How does an antibody grip a surface where charged and oily groups sit side by side? This site, on a CPXCG motif-containing cysteine-rich protein from Gammaproteobacteria, mixes acidic side chains with isoleucines along short strands, next to a loop containing proline and cysteine. Covering it displaces water, and polar groups that lose water generally need new partners.

The target sequence: MDSQSESFDGYLKEKDIECPNCGEIISIIIDQTIKIQEYTEDCSVCCQAMIIRVNLDDEFNQLSISNETDPF

The starting antibody Fv, with heavy and light variable domains: VH: QVQLVQSGAEVKKPGASVKVSCKASGYIFTSYGIHWVRQAPGQRLEWMGWINPSSGNTRYSQKFQDRVTITRDTSTTTAYMELSSLRSEDTAVYYCALSRRNSDILTLHIWGQGTMVTVSS VL: DIVMTQSPDSLAVSLGERATINCKSSQSVVLSPSGNNYLAWYQQKPGQPPNLLIYWASTRASGVPDRFSGSGSGTDFTLTISSLQAEDVAVYYCHQYLSYPRTFGGGTKVEIK

Folding the sequences together gives this model.
Amino acid sequence: MDSQSESFDGYLKEKDIECPNCGEIISIIIDQTIKIQEYTEDCSVCCQAMIIRVNLDDEFNQLSISNETDPF
Amino acid sequence: QVQLVQSGAEVKKPGASVKVSCKASGYIFTSYGIHWVRQAPGQRLEWMGWINPSSGNTRYSQKFQDRVTITRDTSTTTAYMELSSLRSEDTAVYYCALSRRNSDILTLHIWGQGTMVTVSS
Amino acid sequence: DIVMTQSPDSLAVSLGERATINCKSSQSVVLSPSGNNYLAWYQQKPGQPPNLLIYWASTRASGVPDRFSGSGSGTDFTLTISSLQAEDVAVYYCHQYLSYPRTFGGGTKVEIK
């Protein structure tokens, strides 16, 4: 069992997003120790892939979500 | 600055269709969905539908799904809502609205100015 | 569909007095696992689009005066205006944005007594 208090609370942030494919609100987990990320995650409701882009250094566009077929 | 600017007021007869435009600016058009909401005089706000501008995927309220079509044109960053088979009870102000890009505010934060559609015989 | 019920339908309050508006949802508006309440409050003045006041049940939107506060969780929510000002005369709507279709309350018209 991972250390739940320090790793989860300090470095992992739950973020609610709108799925670009179906419009449902779902939760994703973002690792705040990695300031620039891009990865694919399936929507928990519609099961379609989402491309998640994180840039914690961007004051205005820290999180972007798109579908697989038409990236950012 | 994020902005939604809608087309002007319309007067229509019963049985006609209306197409309202919503021009978006100040953000990457394909990054967030656009919602359509209407308000008849003195009535509550009523959600009509949503579009993903990237894919063109839509979701409609069951009340409207036989009569509403939501589309977009990515080259002009404009969304459209068309309502067919108009009735007098469709007289309302029609709004487009957007959740903020940074996803901290997932409710409808940026609203167009509204488009009055009047349906009269 | 999640039905949003507001009370009262109208409310007359003296300047500087407290106004309290209630909203009840027919189902919980809490998203698991985050635990956030997907409940918003809007102010609407004649001829204007709605203006966001509160999201996540209790978080004030940018630029909204401190006299506006939201409270509650799950299905029962309250908007409070601690000291009513003349510019607060408007219709107020609660709104759930957890599930589709998005739905709004019937509105509460706030007037000066």
């Amino acid at each position: 069992m991972d250390s739940q208090s320090e790793s989860f609370d300090g470095y992992l942030k739950e973020k609610d997003i709108e799925c670009p494919n179906c419009g449902e609100i779902i939760s994703i987990i973002i690792d705040q120790t990695i300031k620039i990320q891009e990865y694919t995650e399936d929507c928990s409701v519609c099961c379609q892939a989402m491309i998640i882009r994180v840039n914690l250094d961007d004051e205005f566009n820290q999180l972007s979500i798109s579908n697989e077929t038409d990236p950012f | 600055q994020v902005q939604l600017v809608q087309s002007g007021a319309e007067v229509k007869k019963p049985g006609a269709s209306v197409k309202v435009s919503c021009k978006a600016s100040g953000y990457i058009f394909t990054s967030y969905g656009i919602h359509w909401v209407r308000q008849a005089p003195g009535q509550r706000l009523e959600w009509m539908g949503w579009i993903n501008p990237s894919s063109g995927n839509t979701r409609y309220s069951q009340k409207f799904q036989d009569r509403v079509t939501i589309t977009r044109d990515t080259s002009t960053t404009t969304a459209y809502m068309e309502l067919s088979s108009l009735r007098s009870e469709d007289t309302a102000v029609y709004y487009c609205a957007l959740s903020r890009r940074n996803s901290d505010i997932l409710t409808l934060h940026i609203w167009g100015q509204g488009t009055m559609v009047t349906v009269s015989s | 569909d999640i039905v949003m019920t507001q009370s009262p339908d109208s409310l007359a309050v003296s300047l500087g007095e407290r106004a309290t508006i209630n909203c009840k949802s027919s189902q919980s508006v809490v998203l698991s696992p985050s635990g956030n309440n997907y409940l918003a409050w809007y102010q609407q003045k004649p001829g204007q689009p709605p203006n966001l006041l509160i999201y996540w049940a209790s978080t004030r939107a940018s630029g909204v005066p401190d006299r506006f506060s939201g409270s509650g969780s799950g299905t029962d929510f309250t908007l409070t205006i601690s000291s009513l000002q003349a510019e607060d005369v408007a219709v107020y709507y609660c709104h759930q944005y957890l599930s589709y279709p998005r739905t709004f309350g019937g509105g509460t018209k706030v007037e000066i007594k």

All structures and outcomes here are computed predictions, not measurements. Antibody residues are marked heavy or light, and unmarked residues belong to the target. Numbering runs sequentially along each chain, without an antibody numbering scheme. Each step is compared with the working design, the best so far.

Heavy R59 forms a salt bridge with E24 and hydrogen-bonds to the C22 backbone, while light S34 hydrogen-bonds to D16. How would heavy R59Y + light S34T change the interaction with the target?

It is predicted to weaken. The variant has no reliable modelled pose, so its contacts are unknown. Tyrosine cannot replace arginine's charge pairing, a plausible cost, but either swap could be responsible.

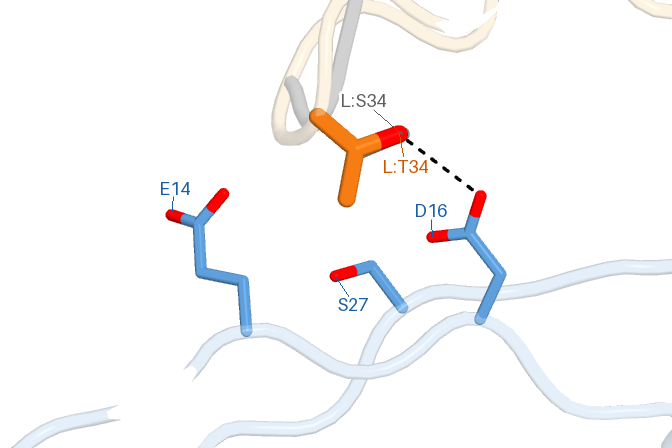
Light S34T is shown with target E14, D16 and S27, the old side chain in gray, the new in orange and the target's residues in blue. Here and below, any dashes link polar atoms that lie close in one sampled model; the text follows the consensus of the predictions, so the two can differ.

Heavy R101 only grazes N61, while heavy R59 holds C22 and E24. Would you expect heavy R59Y + heavy R101K to destabilise the complex?

Yes, the complex is predicted to be less stable. Again its pose is uncertain. Sharing heavy R59Y with the previous step casts suspicion on the lost arginine, though neither step isolates it.

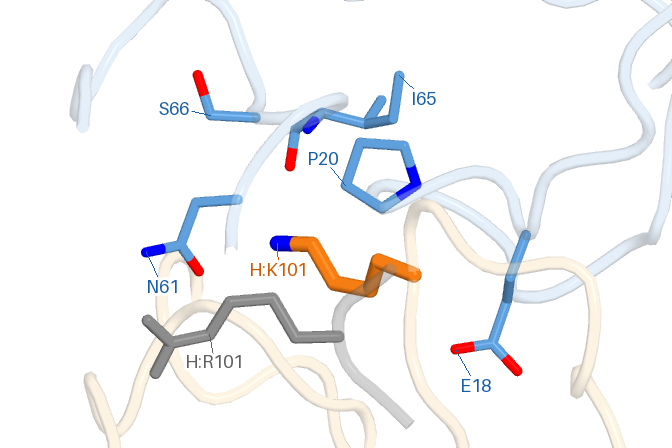
Heavy R101K is laid onto the earlier design's pose, near target E18, P20, N61 and I65.

Light L31 rests against D16, I25 and I26, and light S34 bonds to D16. After light L31Y + light S34Q, does binding go down?

No, predicted binding stays about level, and the starting design remains. The tyrosine keeps leucine's partners and adds a hydrogen bond to the S27 backbone. The glutamine bonds to E14 and S27 instead of D16, while light P33 loses its packing against S27. These gains and losses may cancel.

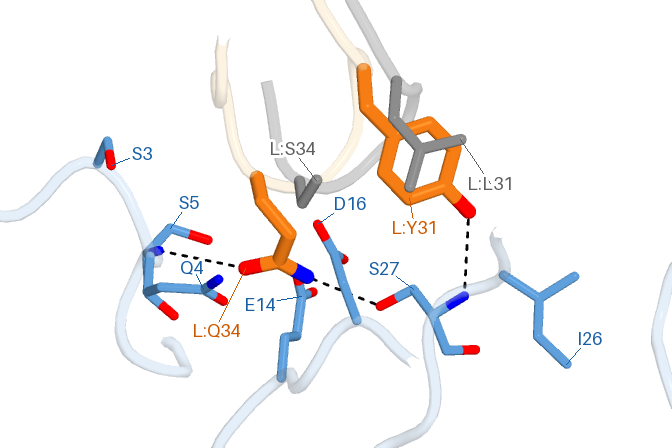
Light L31Y + light S34Q appears with target E14, D16, I26 and S27.

Heavy G33 scarcely reaches E18, and heavy L106 lies against D16 and I25. Does binding get worse or better with heavy G33F + heavy L106P?

Most likely neither, by the prediction, so the pair is set aside. Phenylalanine covers E18, P20 and G23, and light R102 gains a salt bridge to E18. Proline makes no lasting contact, however, and heavy W50 and heavy R59 each lose some packing. Filling one space may offset emptying another.

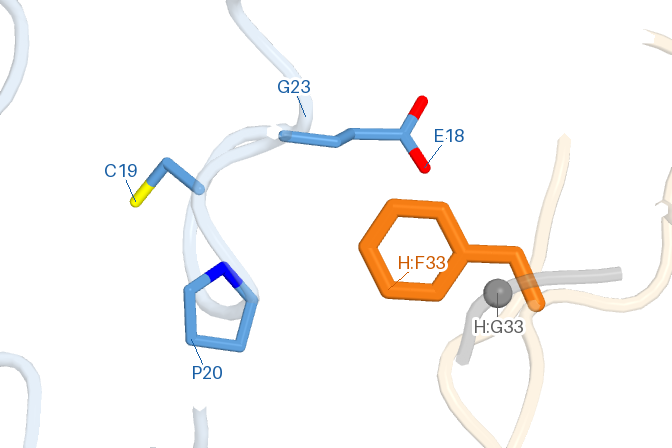
Heavy G33F is shown beside target E18, C19, P20 and G23.

Heavy S55 brushes N67, and heavy S103 brushes K15 and D16. How would heavy S55G + heavy S103D change the interaction?

It is predicted to strengthen, and both swaps enter the working design. The new contacts are too faint to explain why: glycine skims N67 and D70, and aspartate skims K15. Extra backbone freedom or attraction to the lysine might contribute.

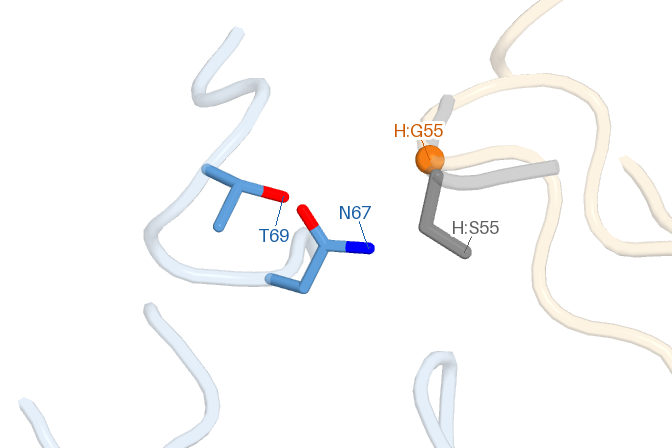
Heavy S55G is shown near target N67 and T69.

Heavy W50, in CDR-H2, now hydrogen-bonds to E18 and spreads across E18, N21, C22 and G23. Would you expect heavy W50Y to destabilise the complex?

Yes, and the predicted loss is large. No dependable pose emerges for the variant. Tyrosine is also aromatic, but its smaller ring and differently placed hydrogen-bond donor probably cannot reproduce tryptophan's fit against the cysteine loop.

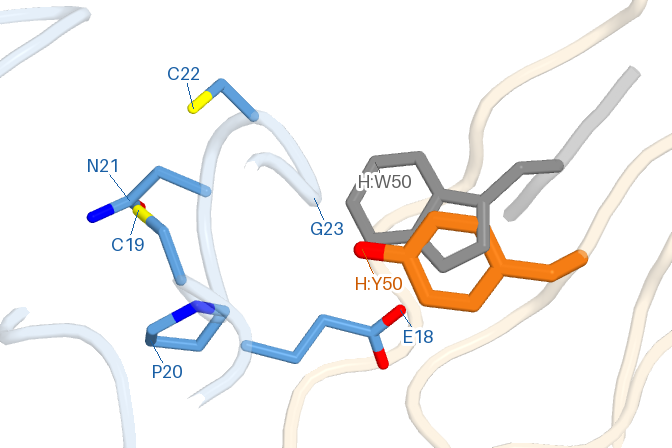
Heavy W50Y appears with the target stretch from E18 to G23.

In the working design, heavy R101 pairs backbone to backbone with E18 and leans on E18 and P20. Heavy N102 touches L63 and bonds to its backbone. After heavy R101L + heavy N102S, does binding fall?

No, computed binding is about the same, and the swaps are not kept. Neither new residue holds a steady contact with the target. The contacts do not explain this tolerance, which suggests that some modelled interactions are dispensable.

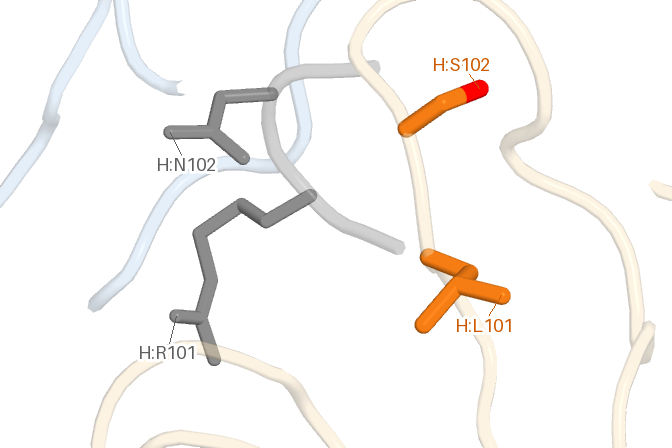
Heavy R101L + heavy N102S is shown with the old binder laid onto the new pose and no target residue close enough to draw.

Heavy L106, in CDR-H3, sits against D16, I17 and I25. Is binding worse or better with heavy L106G?

Neither, the prediction suggests, so leucine stays. Glycine only grazes I25, and both the heavy W50 bond to E18 and the heavy D104 salt bridge to K15 disappear. Neighbouring heavy I105 settles against I17, so the loop may compensate by rearranging.

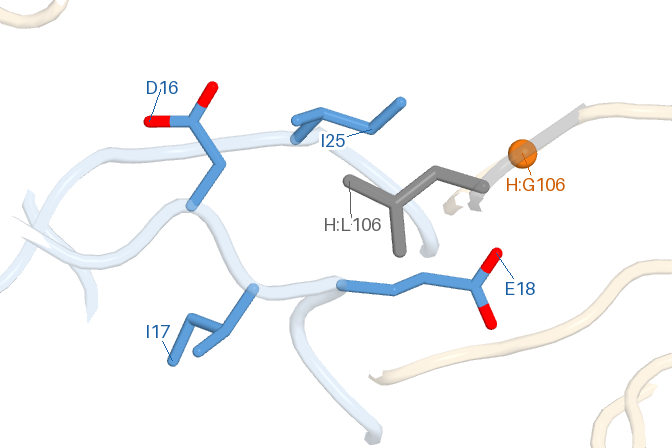
Heavy L106G is shown with target D16, I17, E18 and I25.

Light Y100 hydrogen-bonds to the G23 backbone and lies over G23 and E24. What would light Y100W do to the interaction?

It would be expected to weaken it. Tryptophan covers the same residues but loses the hydrogen bond, and heavy R59 no longer packs against E24. Tyrosine's hydroxyl probably supplies a well-placed polar contact that a larger ring cannot replace.

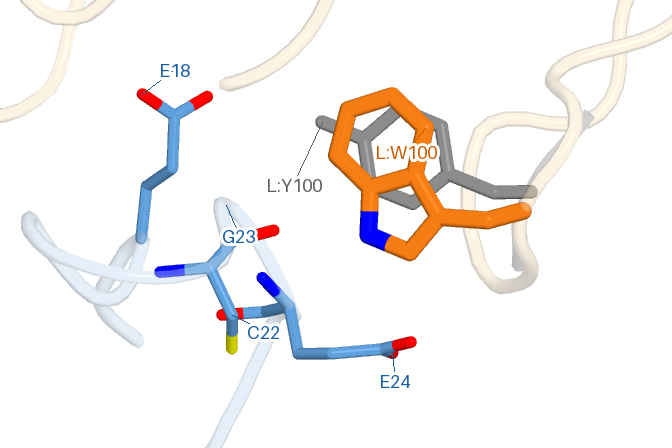
Light Y100W appears beside target E18, C22, G23 and E24.

Heavy S99 hydrogen-bonds to E18, while light L31 contacts D16, I25 and I26. Should heavy S99F + light L31M destabilise the complex?

Yes, modelled stability falls. Phenylalanine presses against E18 without bonding to it, methionine keeps the isoleucines but misses D16, and heavy L106 loses I25. Replacing a carboxylate's hydroxyl partner with a nonpolar ring is a likely cost, although the two swaps cannot be separated.

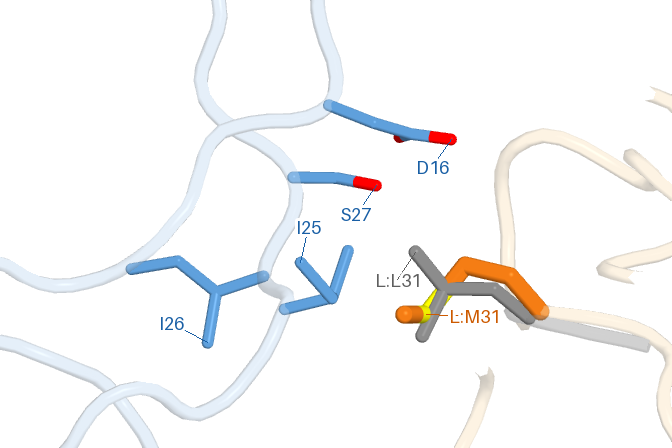
Light L31M is shown with target D16, I25, I26 and S27.

Heavy F29, in CDR-H1, has no stable contact with the target. After heavy F29S, does binding go down?

No, predicted binding goes up, and the swap joins the working design. Serine itself only brushes N61, but heavy S31 gains a hydrogen bond to the I65 backbone and heavy N57 gains one to N67. Removing the bulky ring may let nearby loops settle differently, an indirect route to a better fit.

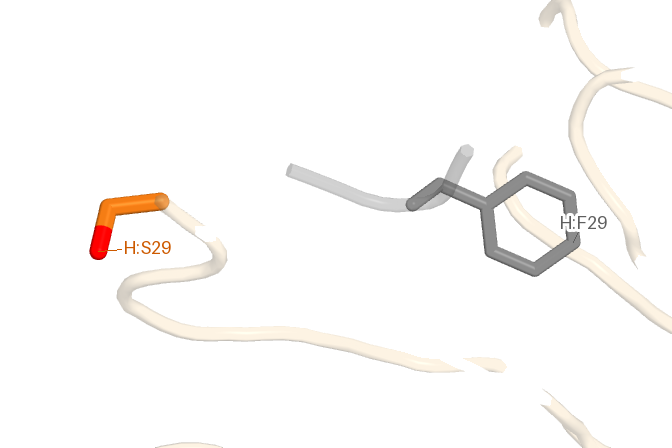
Heavy F29S is shown with the old binder laid onto the new pose and no target residue within drawing distance.

Heavy S31 now bonds to the I65 backbone, while heavy G33 still hardly reaches E18. Does binding get worse or better with heavy S31N + heavy G33F?

Better, according to the prediction, and both swaps are carried forward. Asparagine keeps the I65 bond and adds packing and a hydrogen bond at S64. Phenylalanine covers E18, P20 and G23. Heavy W50 gives up its bond to E18, but light R102 forms a salt bridge there, and heavy N57 and heavy D103 gain bonds to P20 and K15 respectively. Filling space while E18 keeps polar partners may help, but the credit belongs to the pair.

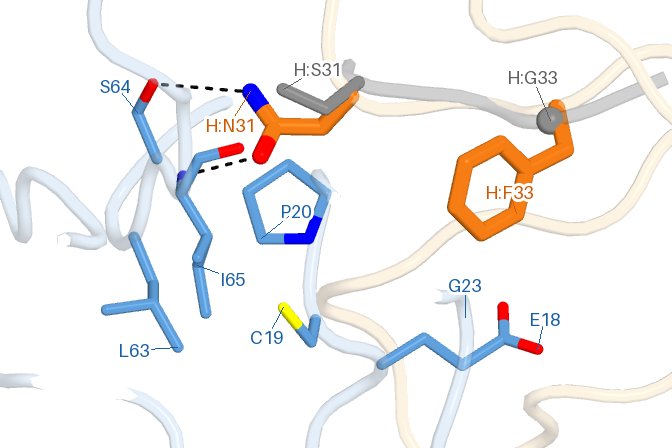
Heavy S31N + heavy G33F appears with target E18, P20, G23, S64 and I65.

Heavy R101 rests on E18 and P20 and bonds to the backbones of E18 and I65. Light S32 has no regular target partner. How would heavy R101D + light S32D change the interaction?

The computed interaction weakens. Heavy D101 only skims I17, E18 and I65, light D32 makes no lasting contact, and the new bonds to S64 and K15 vanish. Since uncharged leucine is tolerated at heavy 101 in an earlier pair, adding negative charge near an acidic surface is a likelier cause than losing arginine. Either aspartate could contribute.

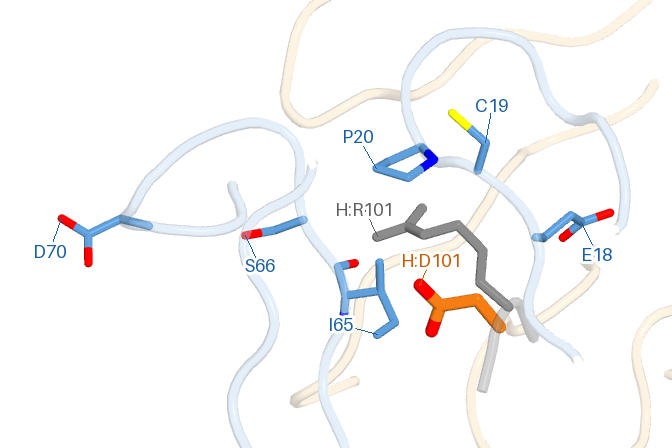
Heavy R101D is shown among target E18, P20, I65 and D70.

Light G35, in CDR-L1, makes no sustained contact with the target. Would you expect light G35Y to destabilise the complex?

No, predicted stability is about the same, and glycine stays. The tyrosine finds no steady partner either, so its extra surface apparently goes unused.

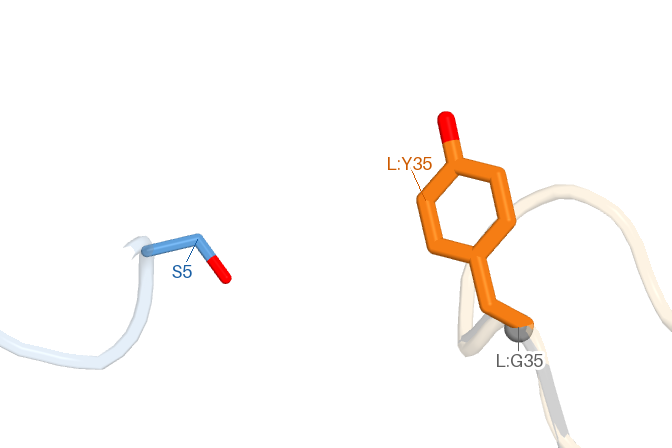
Light G35Y is shown with target S5.

Heavy L106 now lies across D16, I17, E18 and I25. After heavy L106R, does binding drop?

Yes, it is predicted to drop. Arginine contacts D16 and E18 and bonds to the D16 backbone, but forms no salt bridge and leaves both isoleucines. Heavy S99 and heavy R101 lose their bonds to E18, and heavy D103 its bond to K15. Because glycine is tolerated here, disruption by a long, charged side chain seems more likely than a strict need for leucine.

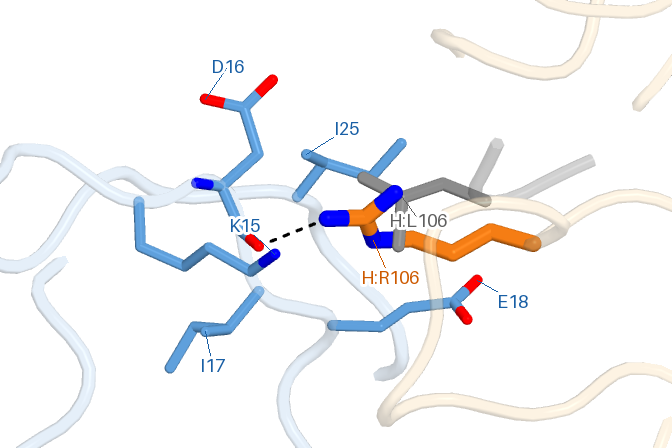
Heavy L106R appears with target K15, D16, I17, E18 and I25.

Light P33 sits just within reach of E14 and S27. Is binding worse or better with light P33G?

Probably neither, as modelled, so the working design stands. Glycine retains only a glancing contact with E14, suggesting that the proline ring contributes little at this edge.

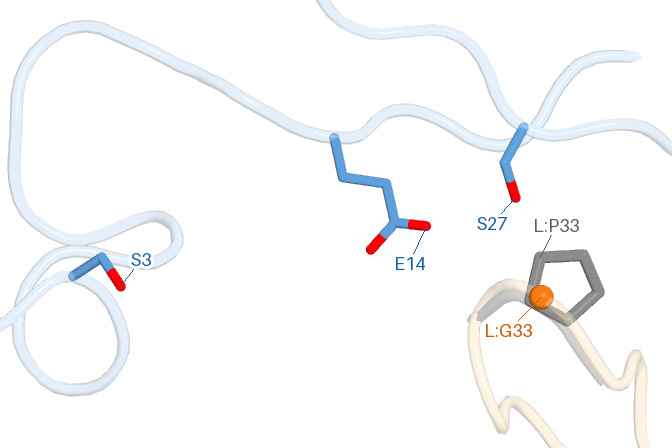
Light P33G is shown near target S3, E14 and S27.

Heavy R101 still engages E18, P20 and I65, and light P33 grazes E14 and S27. How would heavy R101K + light P33T change the interaction?

Little change is predicted, and neither swap is kept. Lysine preserves the E18 backbone pairing and the packing against E18 and P20, but loses the I65 bond. Threonine adds a hydrogen bond to S27. The changes may balance, or each may simply matter little.

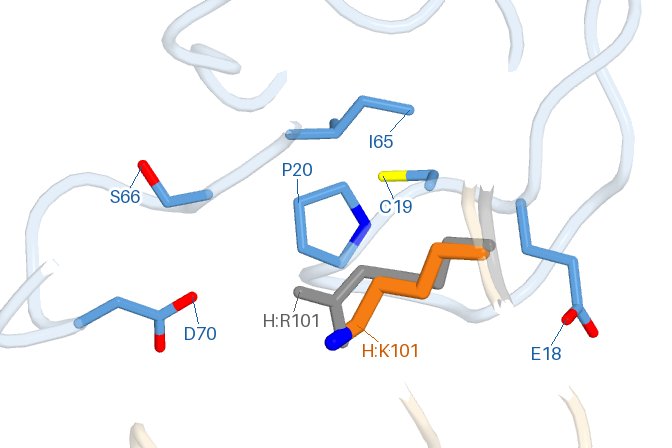
Heavy R101K appears with target E18, P20, I65 and D70.

Heavy N52 hydrogen-bonds to the P20 backbone, and heavy R101 meets E18, P20 and I65. Would heavy N52E + heavy R101I destabilise the complex?

Yes, the modelled complex is less stable. Glutamate loses the bond and only brushes P20 and N67. Isoleucine keeps the E18 backbone pairing and lies against E18, P20 and I65, while heavy S54 and heavy L106 lose some packing. Glutamate is the likelier cause, since its charged side chain cannot donate a hydrogen bond as asparagine does, but it is not tested alone.

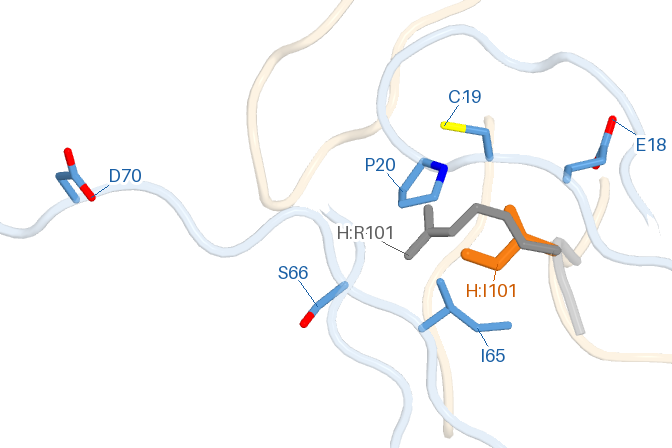
Heavy R101I is shown beside target E18, P20, I65 and D70.

The best design overall carries heavy F29S + heavy S31N + heavy G33F + heavy S55G + heavy S103D, with the light chain unchanged. It is predicted to bind far better than the start, and its interface is modelled with confidence.

Its sequence: VH: QVQLVQSGAEVKKPGASVKVSCKASGYISTNYFIHWVRQAPGQRLEWMGWINPSGGNTRYSQKFQDRVTITRDTSTTTAYMELSSLRSEDTAVYYCALSRRNDDILTLHIWGQGTMVTVSS VL: DIVMTQSPDSLAVSLGERATINCKSSQSVVLSPSGNNYLAWYQQKPGQPPNLLIYWASTRASGVPDRFSGSGSGTDFTLTISSLQAEDVAVYYCHQYLSYPRTFGGGTKVEIK

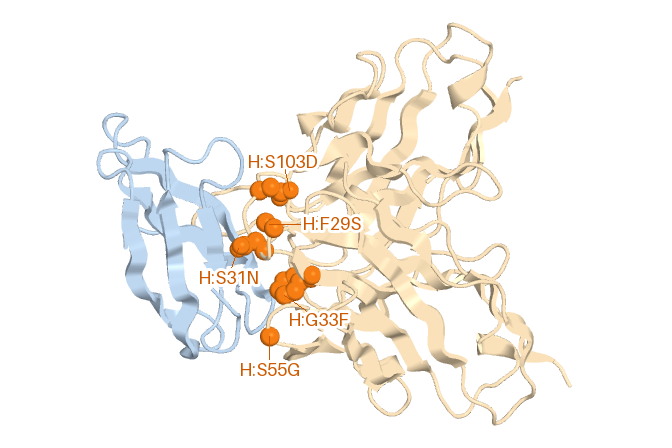
The whole final complex shows the target in pale blue, the binder in pale orange and the side chains that differ from the start as orange spheres.

What, then, does this target want? Around the cysteine loop, the predictions favor particular aromatics: tryptophan at heavy 50, tyrosine at light 100, and phenylalanine at heavy 33, which helps in combination with heavy N31 reaching S64 and I65. The favored design also gives polar groups partners. Light S34, light N36 and light Y38 bond to D16, heavy S99 and light R102 meet E18, heavy R59 pairs with E24, heavy D104 pairs with K15, and heavy N52 bonds to the P20 backbone. Serine at heavy 29 is favored despite little direct contact, as are heavy G55 and heavy D103 together.

The predictions allow some variety at heavy 101, heavy 106, light 33 and light 35, without rewarding it. They disfavor trading tryptophan for tyrosine at heavy 50, the reverse at light 100, and arginine at heavy 106. Less certainly, since those swaps come in pairs, they argue against removing the polar partners at heavy 52, heavy 59 and heavy 99, or adding acidic side chains that face the target's own.